# Designing a minibinder against a lactonase family beta-propeller

The surface that the binder covers consists of beta strands and their connecting loops, with hydrophobic side chains lying near charged ones. It belongs to a beta-propeller fold lactonase family protein from Micromonosporaceae, and the sequence shown may be a single domain.

Target: MLYVANRGADTIAVFELTPALRRIAEVPCGGAWPRDLAIANNRIHAANQNSDTVVTFTTGRTPTPTGEVLHTGSPTCVLP

Starting binder, 69 residues: SSHTYVLDLEDVDDNLFNEKDDEQTMLLNGAKIRVNKKKDSSGKKRSKKGETITYSYDAKTKVVKFIIN

All structures and outcomes here are computational predictions, with no binding measured in the laboratory.

The binder's second strand pairs with the target backbone at Y3 and A5, while its loops reach toward target R7, R23 and W33. Mutations always refer to the binder. Each mutant is made from, and compared with, the baseline: the best design so far.

## 1. V12D/T54E

Binder V12 rests against target V4, and its backbone hydrogen-bonds to target R23. T54 has no lasting contact.

Predicted affinity is essentially unchanged, so the baseline stays. Neither new residue engages the target, but binder D13 replaces D11 in bonding to R23, suggesting an adaptable loop.

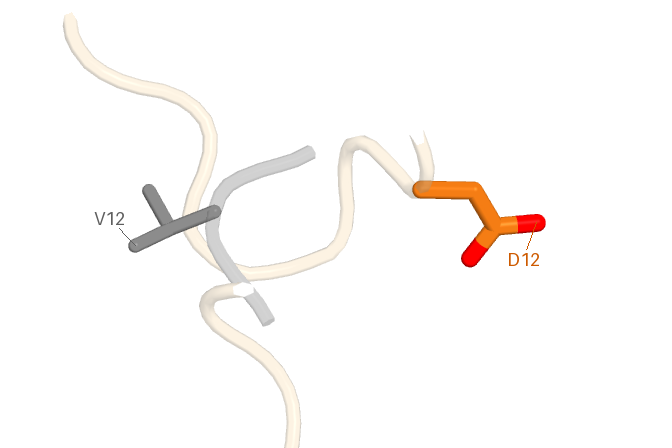
V12D, with the old binder overlaid on the new pose and no target residue near enough to draw; close-ups show old side chains in gray, new ones in orange and target residues in blue. Each close-up shows one of several predicted models, with close polar atoms joined by dashes; the text goes by what most predictions agree on, which may be fewer bonds.

## 2. L28T/G30I

Binder L28 lies against target L2 and L17, while G30 grazes target I39.

The mutant is predicted to bind far worse and is dropped. The model cannot place it reliably. Threonine may cover the leucines poorly, or isoleucine may strain a loop that needs glycine.

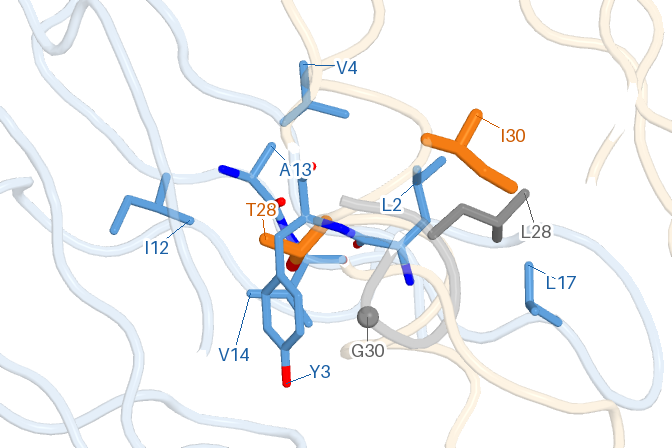
L28T/G30I overlaid on the earlier pose, near target residues including L2, Y3, V4 and L17.

## 3. Y5W/L27Y

Binder Y5 touches target L17. L27 pairs backbones with target Y3 and nestles among Y3, L37, A38 and I39.

Predicted affinity is lower, and the baseline stands. Both rings keep the old contacts and add backbone bonds, to target L17 and L37 respectively. However, binder E23 loses its salt bridge to target R7, and T25 and K32 lose hydrogen bonds. The extra bulk may shift the interface.

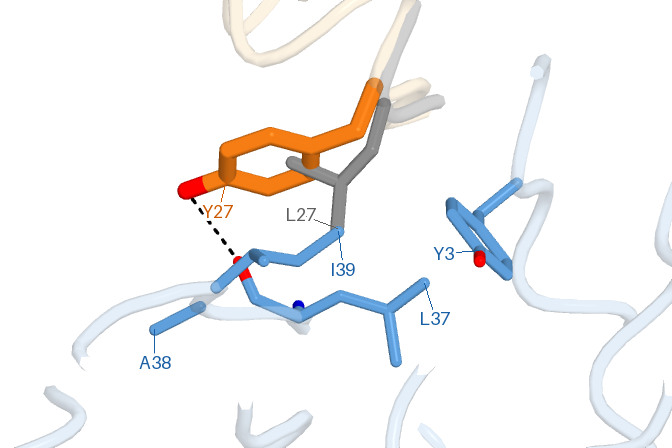
L27Y beside target Y3, L37, A38 and I39.

## 4. L7Y/L27F

Binder L7 contacts target F15 and L21, and L27 occupies the Y3/L37/A38/I39 pocket.

This mutant is expected to be a much weaker binder and is discarded. No dependable bound arrangement emerges. Either rigid ring might fit poorly where leucine sat.

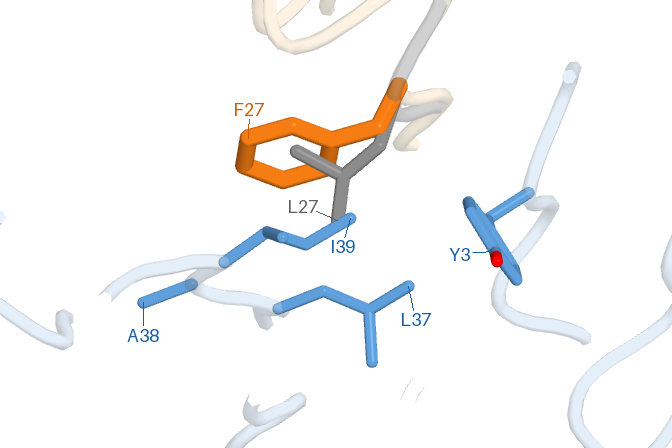
L27F with target Y3, L37, A38 and I39.

## 5. V12E/R34K

Binder V12 contacts target V4 and R23, while R34 forms a salt bridge with target D36.

Predicted binding is about the same, leaving the baseline in place. Lysine preserves the bridge, so positive charge may suffice there. E12 makes no stable contact, but binder L16 reaches V4 and D13 bonds to R23, possibly compensating.

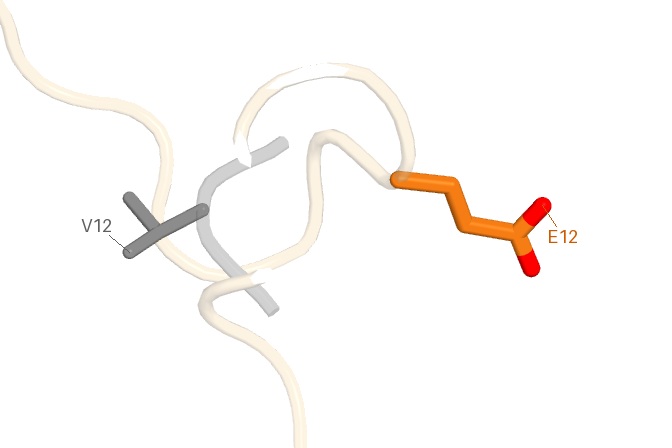
V12E, with the old binder overlaid on the new pose and no target residue within drawing range.

## 6. D14Y

Binder D14 sits in a loop without persistent target contact.

Predicted affinity hardly moves, and the mutation is not kept. Tyrosine lies against target A9 and E26 and hydrogen-bonds to E26. Such peripheral contacts apparently add little.

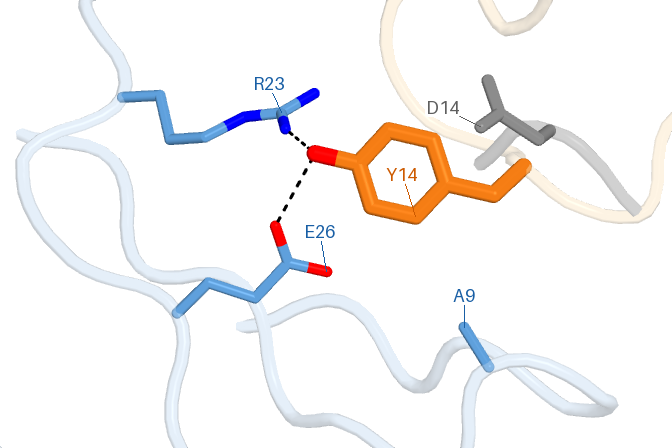
D14Y near target A9, R23 and E26.

## 7. V6R/K37L

Binder V6 only brushes target L21, and K37 has no regular partner.

The mutant is predicted to bind better and becomes the baseline. Neither position gains a contact. Elsewhere, binder L27 reaches target I44, and T25 trades backbone bonds with target A5 and R35 for a bond to D36. The effect seems indirect and cannot be assigned to either mutation.

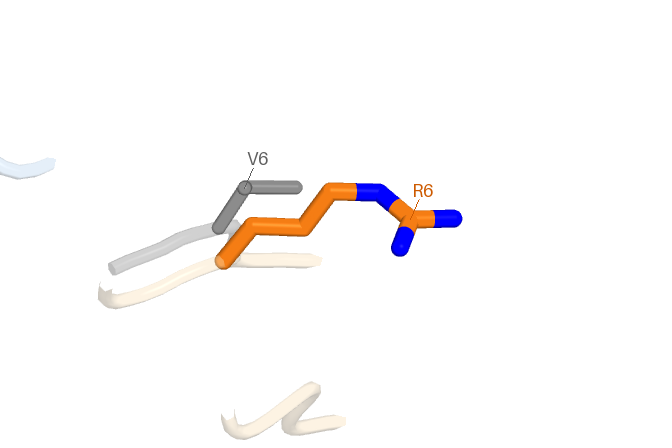
V6R, with no target residue near enough to draw.

## 8. L27W

Binder L27 now contacts target Y3, L37, A38, I39 and I44.

Predicted affinity is similar, so leucine stays. Tryptophan loses I44 but bonds to the target L37 backbone, as binder K32 stops doing so. The pocket appears to tolerate a large ring, so size alone is unlikely to explain mutants 3 and 4.

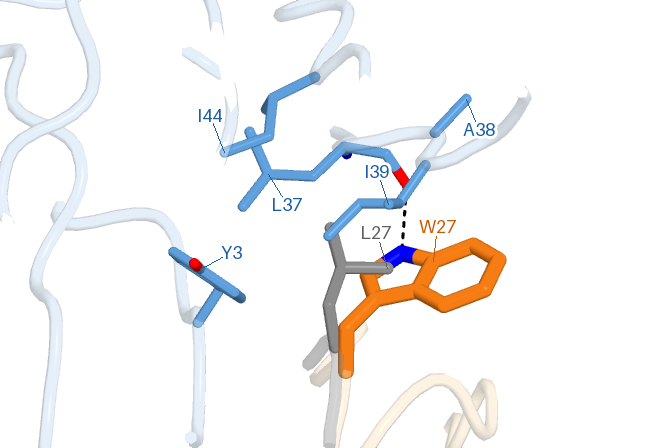
L27W among target Y3, L37, A38, I39 and I44.

## 9. Q24E/L27K

Binder Q24 hydrogen-bonds to the target A5 backbone, and L27 fills the hydrophobic pocket.

Predicted affinity is far lower, and the pair is rejected. E24 touches target V4 and forms a salt bridge with R7, but K27 loses target A38 and I44. Placing a charge among nonpolar side chains is the likely cost, although E24 may contribute.

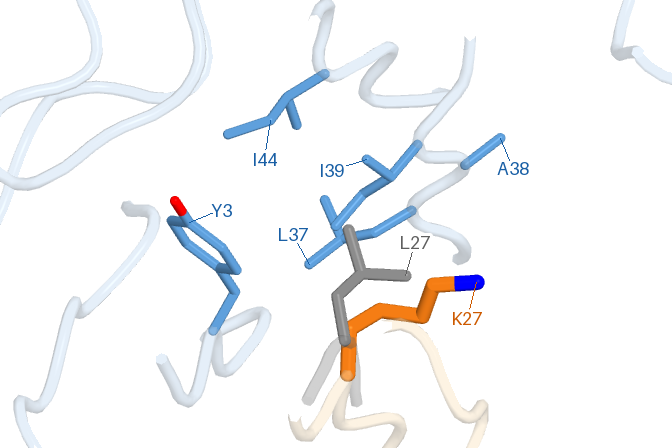
L27K with target Y3, L37, A38, I39 and I44.

## 10. L28P

Binder L28 spans target L2 and L17.

The mutant is expected to be a weaker binder and is set aside. Proline reaches only L2, and neighboring binder L27 loses target I44. Proline is short and lacks a backbone NH, so it probably both reduces hydrophobic coverage and distorts the strand.

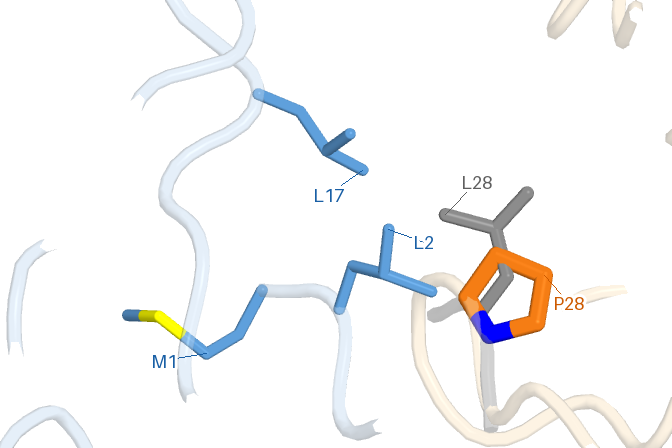
L28P beside target M1, L2 and L17.

## 11. R6T/D11P

Binder R6 skims target L21, and the D11 backbone bonds to target R23.

This mutant is predicted to bind worse, so the baseline holds. T6 remains marginal, P11 loses the bond, and binder V12 and D13 lose contacts with target V4 and N6. Proline may reshape the loop, or removing R6 may undo an indirect benefit.

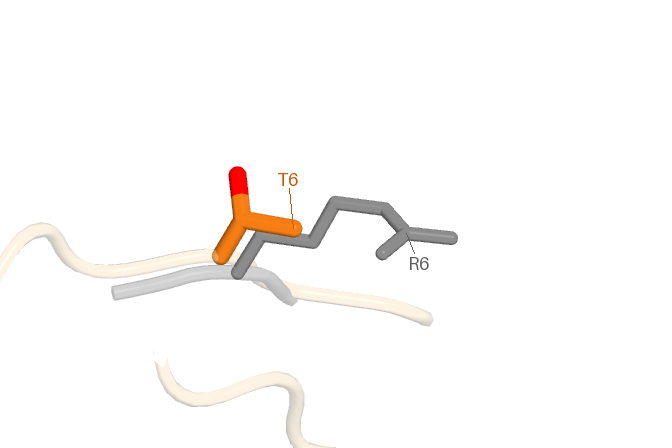
R6T, with no target residue close enough to show.

## 12. D21M/I68Y

Binder D21 forms a salt bridge with target R7 and a hydrogen bond with W33. I68 lightly touches target L17.

Predicted affinity is much lower, and neither mutation is kept. Y68 settles against L17, while M21 still touches R7 and W33 but makes neither polar interaction. Losing the charge pair is a plausible cause, though it is not tested alone.

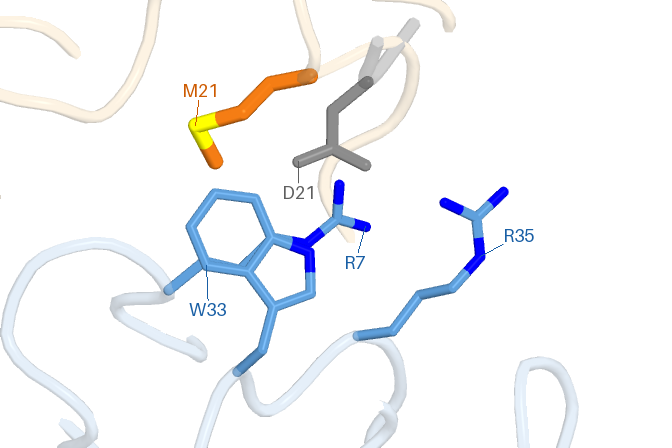
D21M near target R7, W33 and R35.

## 13. Q24W

The side chain of binder Q24 bonds to the target A5 backbone.

Predicted affinity is higher, making this the new baseline. Tryptophan gives up that bond and covers target V4, replacing binder M26 there. Binder Y5 and F66 also gain interactions with target L17. A broad nonpolar ring probably suits valine better than a polar side chain does.

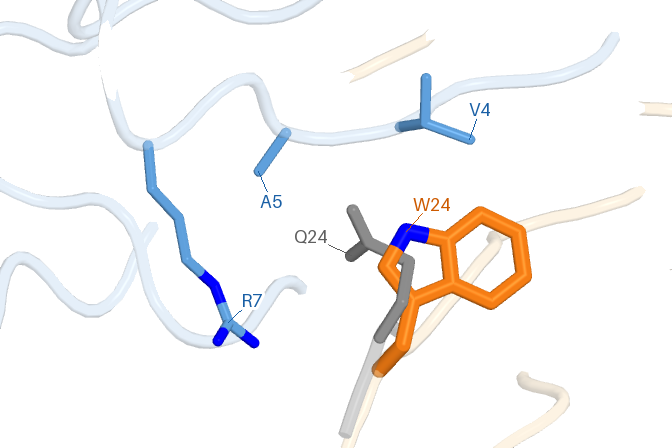
Q24W with target V4, A5 and R7.

## 14. N15K/K32G

Binder N15 lies against target G8 and W33. K32 forms a salt bridge with target D36 and bonds to the L37 backbone.

The mutant is expected to be a stronger binder, and both mutations carry forward. K15 keeps the same partners, while G32 merely grazes target I39. Binder D13 gains a salt bridge to target R7, and the D14 backbone bonds to N6. A better-seated loop may outweigh the lost K32 contacts, though the two mutations' shares are unknown.

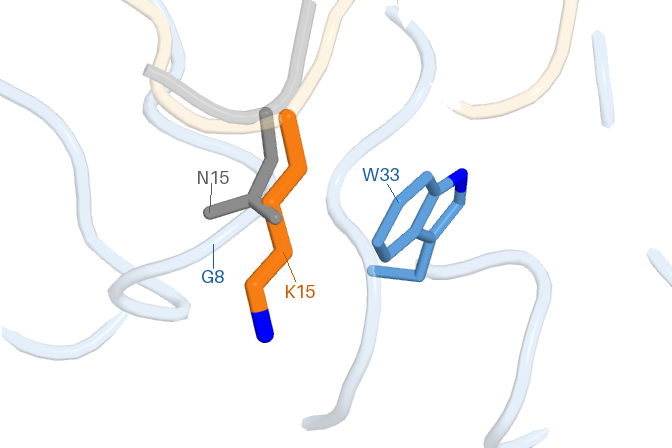
N15K beside target G8 and W33.

## 15. L27Y/N29F

Binder L27 holds its pocket, and N29 hydrogen-bonds to the target M1 backbone through both backbone and side chain.

The mutant is predicted to bind much worse and is abandoned. Y27 bonds to target D36 and L37 but loses side-chain packing with Y3, A38 and I44. F29 touches target L17 but cannot make the side-chain bond to M1. Either loss could matter.

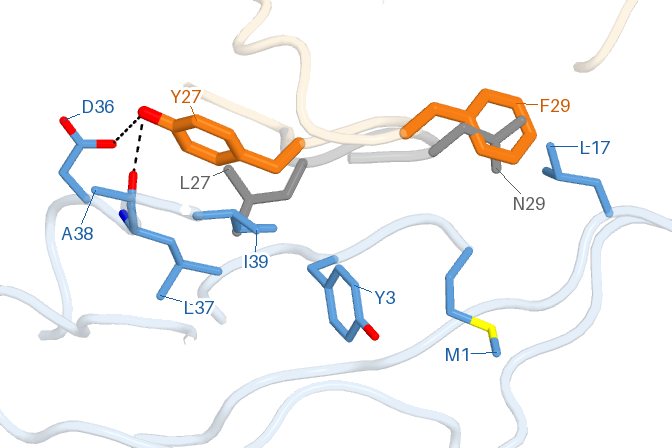
L27Y/N29F with target M1, Y3, L17, D36, L37, A38 and I39.

## 16. L16F

Binder L16 leans on target R7.

Predicted affinity is far lower, so leucine is retained. Phenylalanine finds no lasting contact, and binder D13, D14 and E19 lose contacts with target N6, G8 and W33, respectively. The ring probably unseats the loop.

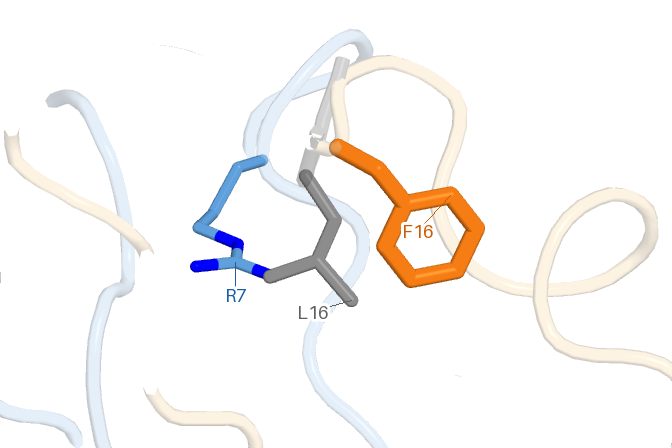
L16F near target R7.

## What this target wants

The best design carries V6R/N15K/Q24W/K32G/K37L and is predicted to bind far better than the starting binder.

Final binder: SSHTYRLDLEDVDDKLFNEKDDEWTMLLNGAGIRVNLKKDSSGKKRSKKGETITYSYDAKTKVVKFIIN

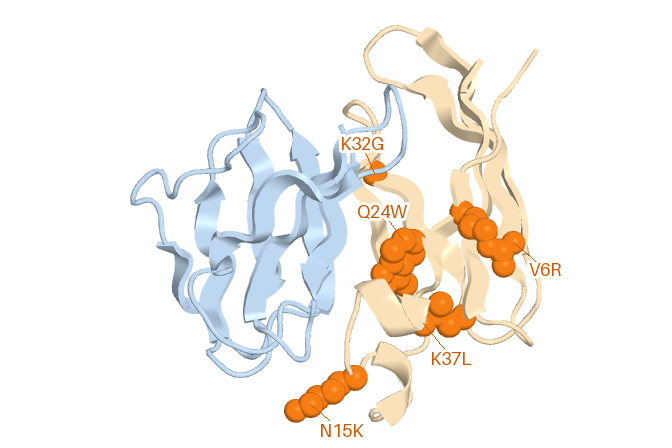
The final complex, with the target pale blue, the binder pale orange and side chains that differ from the start as orange spheres.

The predictions favor a paired strand with hydrophobic side chains: binder W24 over target V4, L27 in the pocket lined by Y3, L37, A38, I39 and I44, and L28 across L2 and L17. Tryptophan is tolerated at 27. Binder Y5, L7, M26 and F66 extend the nonpolar cover, and N29 bonds to target M1.

Around this core, the modelled interface pairs opposite charges. Binder D13, D21 and D22 meet target R7 and R35, and a basic residue at binder position 34 meets target D36. The predictions also favor leucine at binder position 16, against target R7.

On their own, L28P and L16F lower predicted affinity and are best avoided. Evidence from double mutants also cautions against lysine, tyrosine or phenylalanine at 27, proline at 11, and removing the acid at 21. Extra contacts alone do not ensure better predicted binding.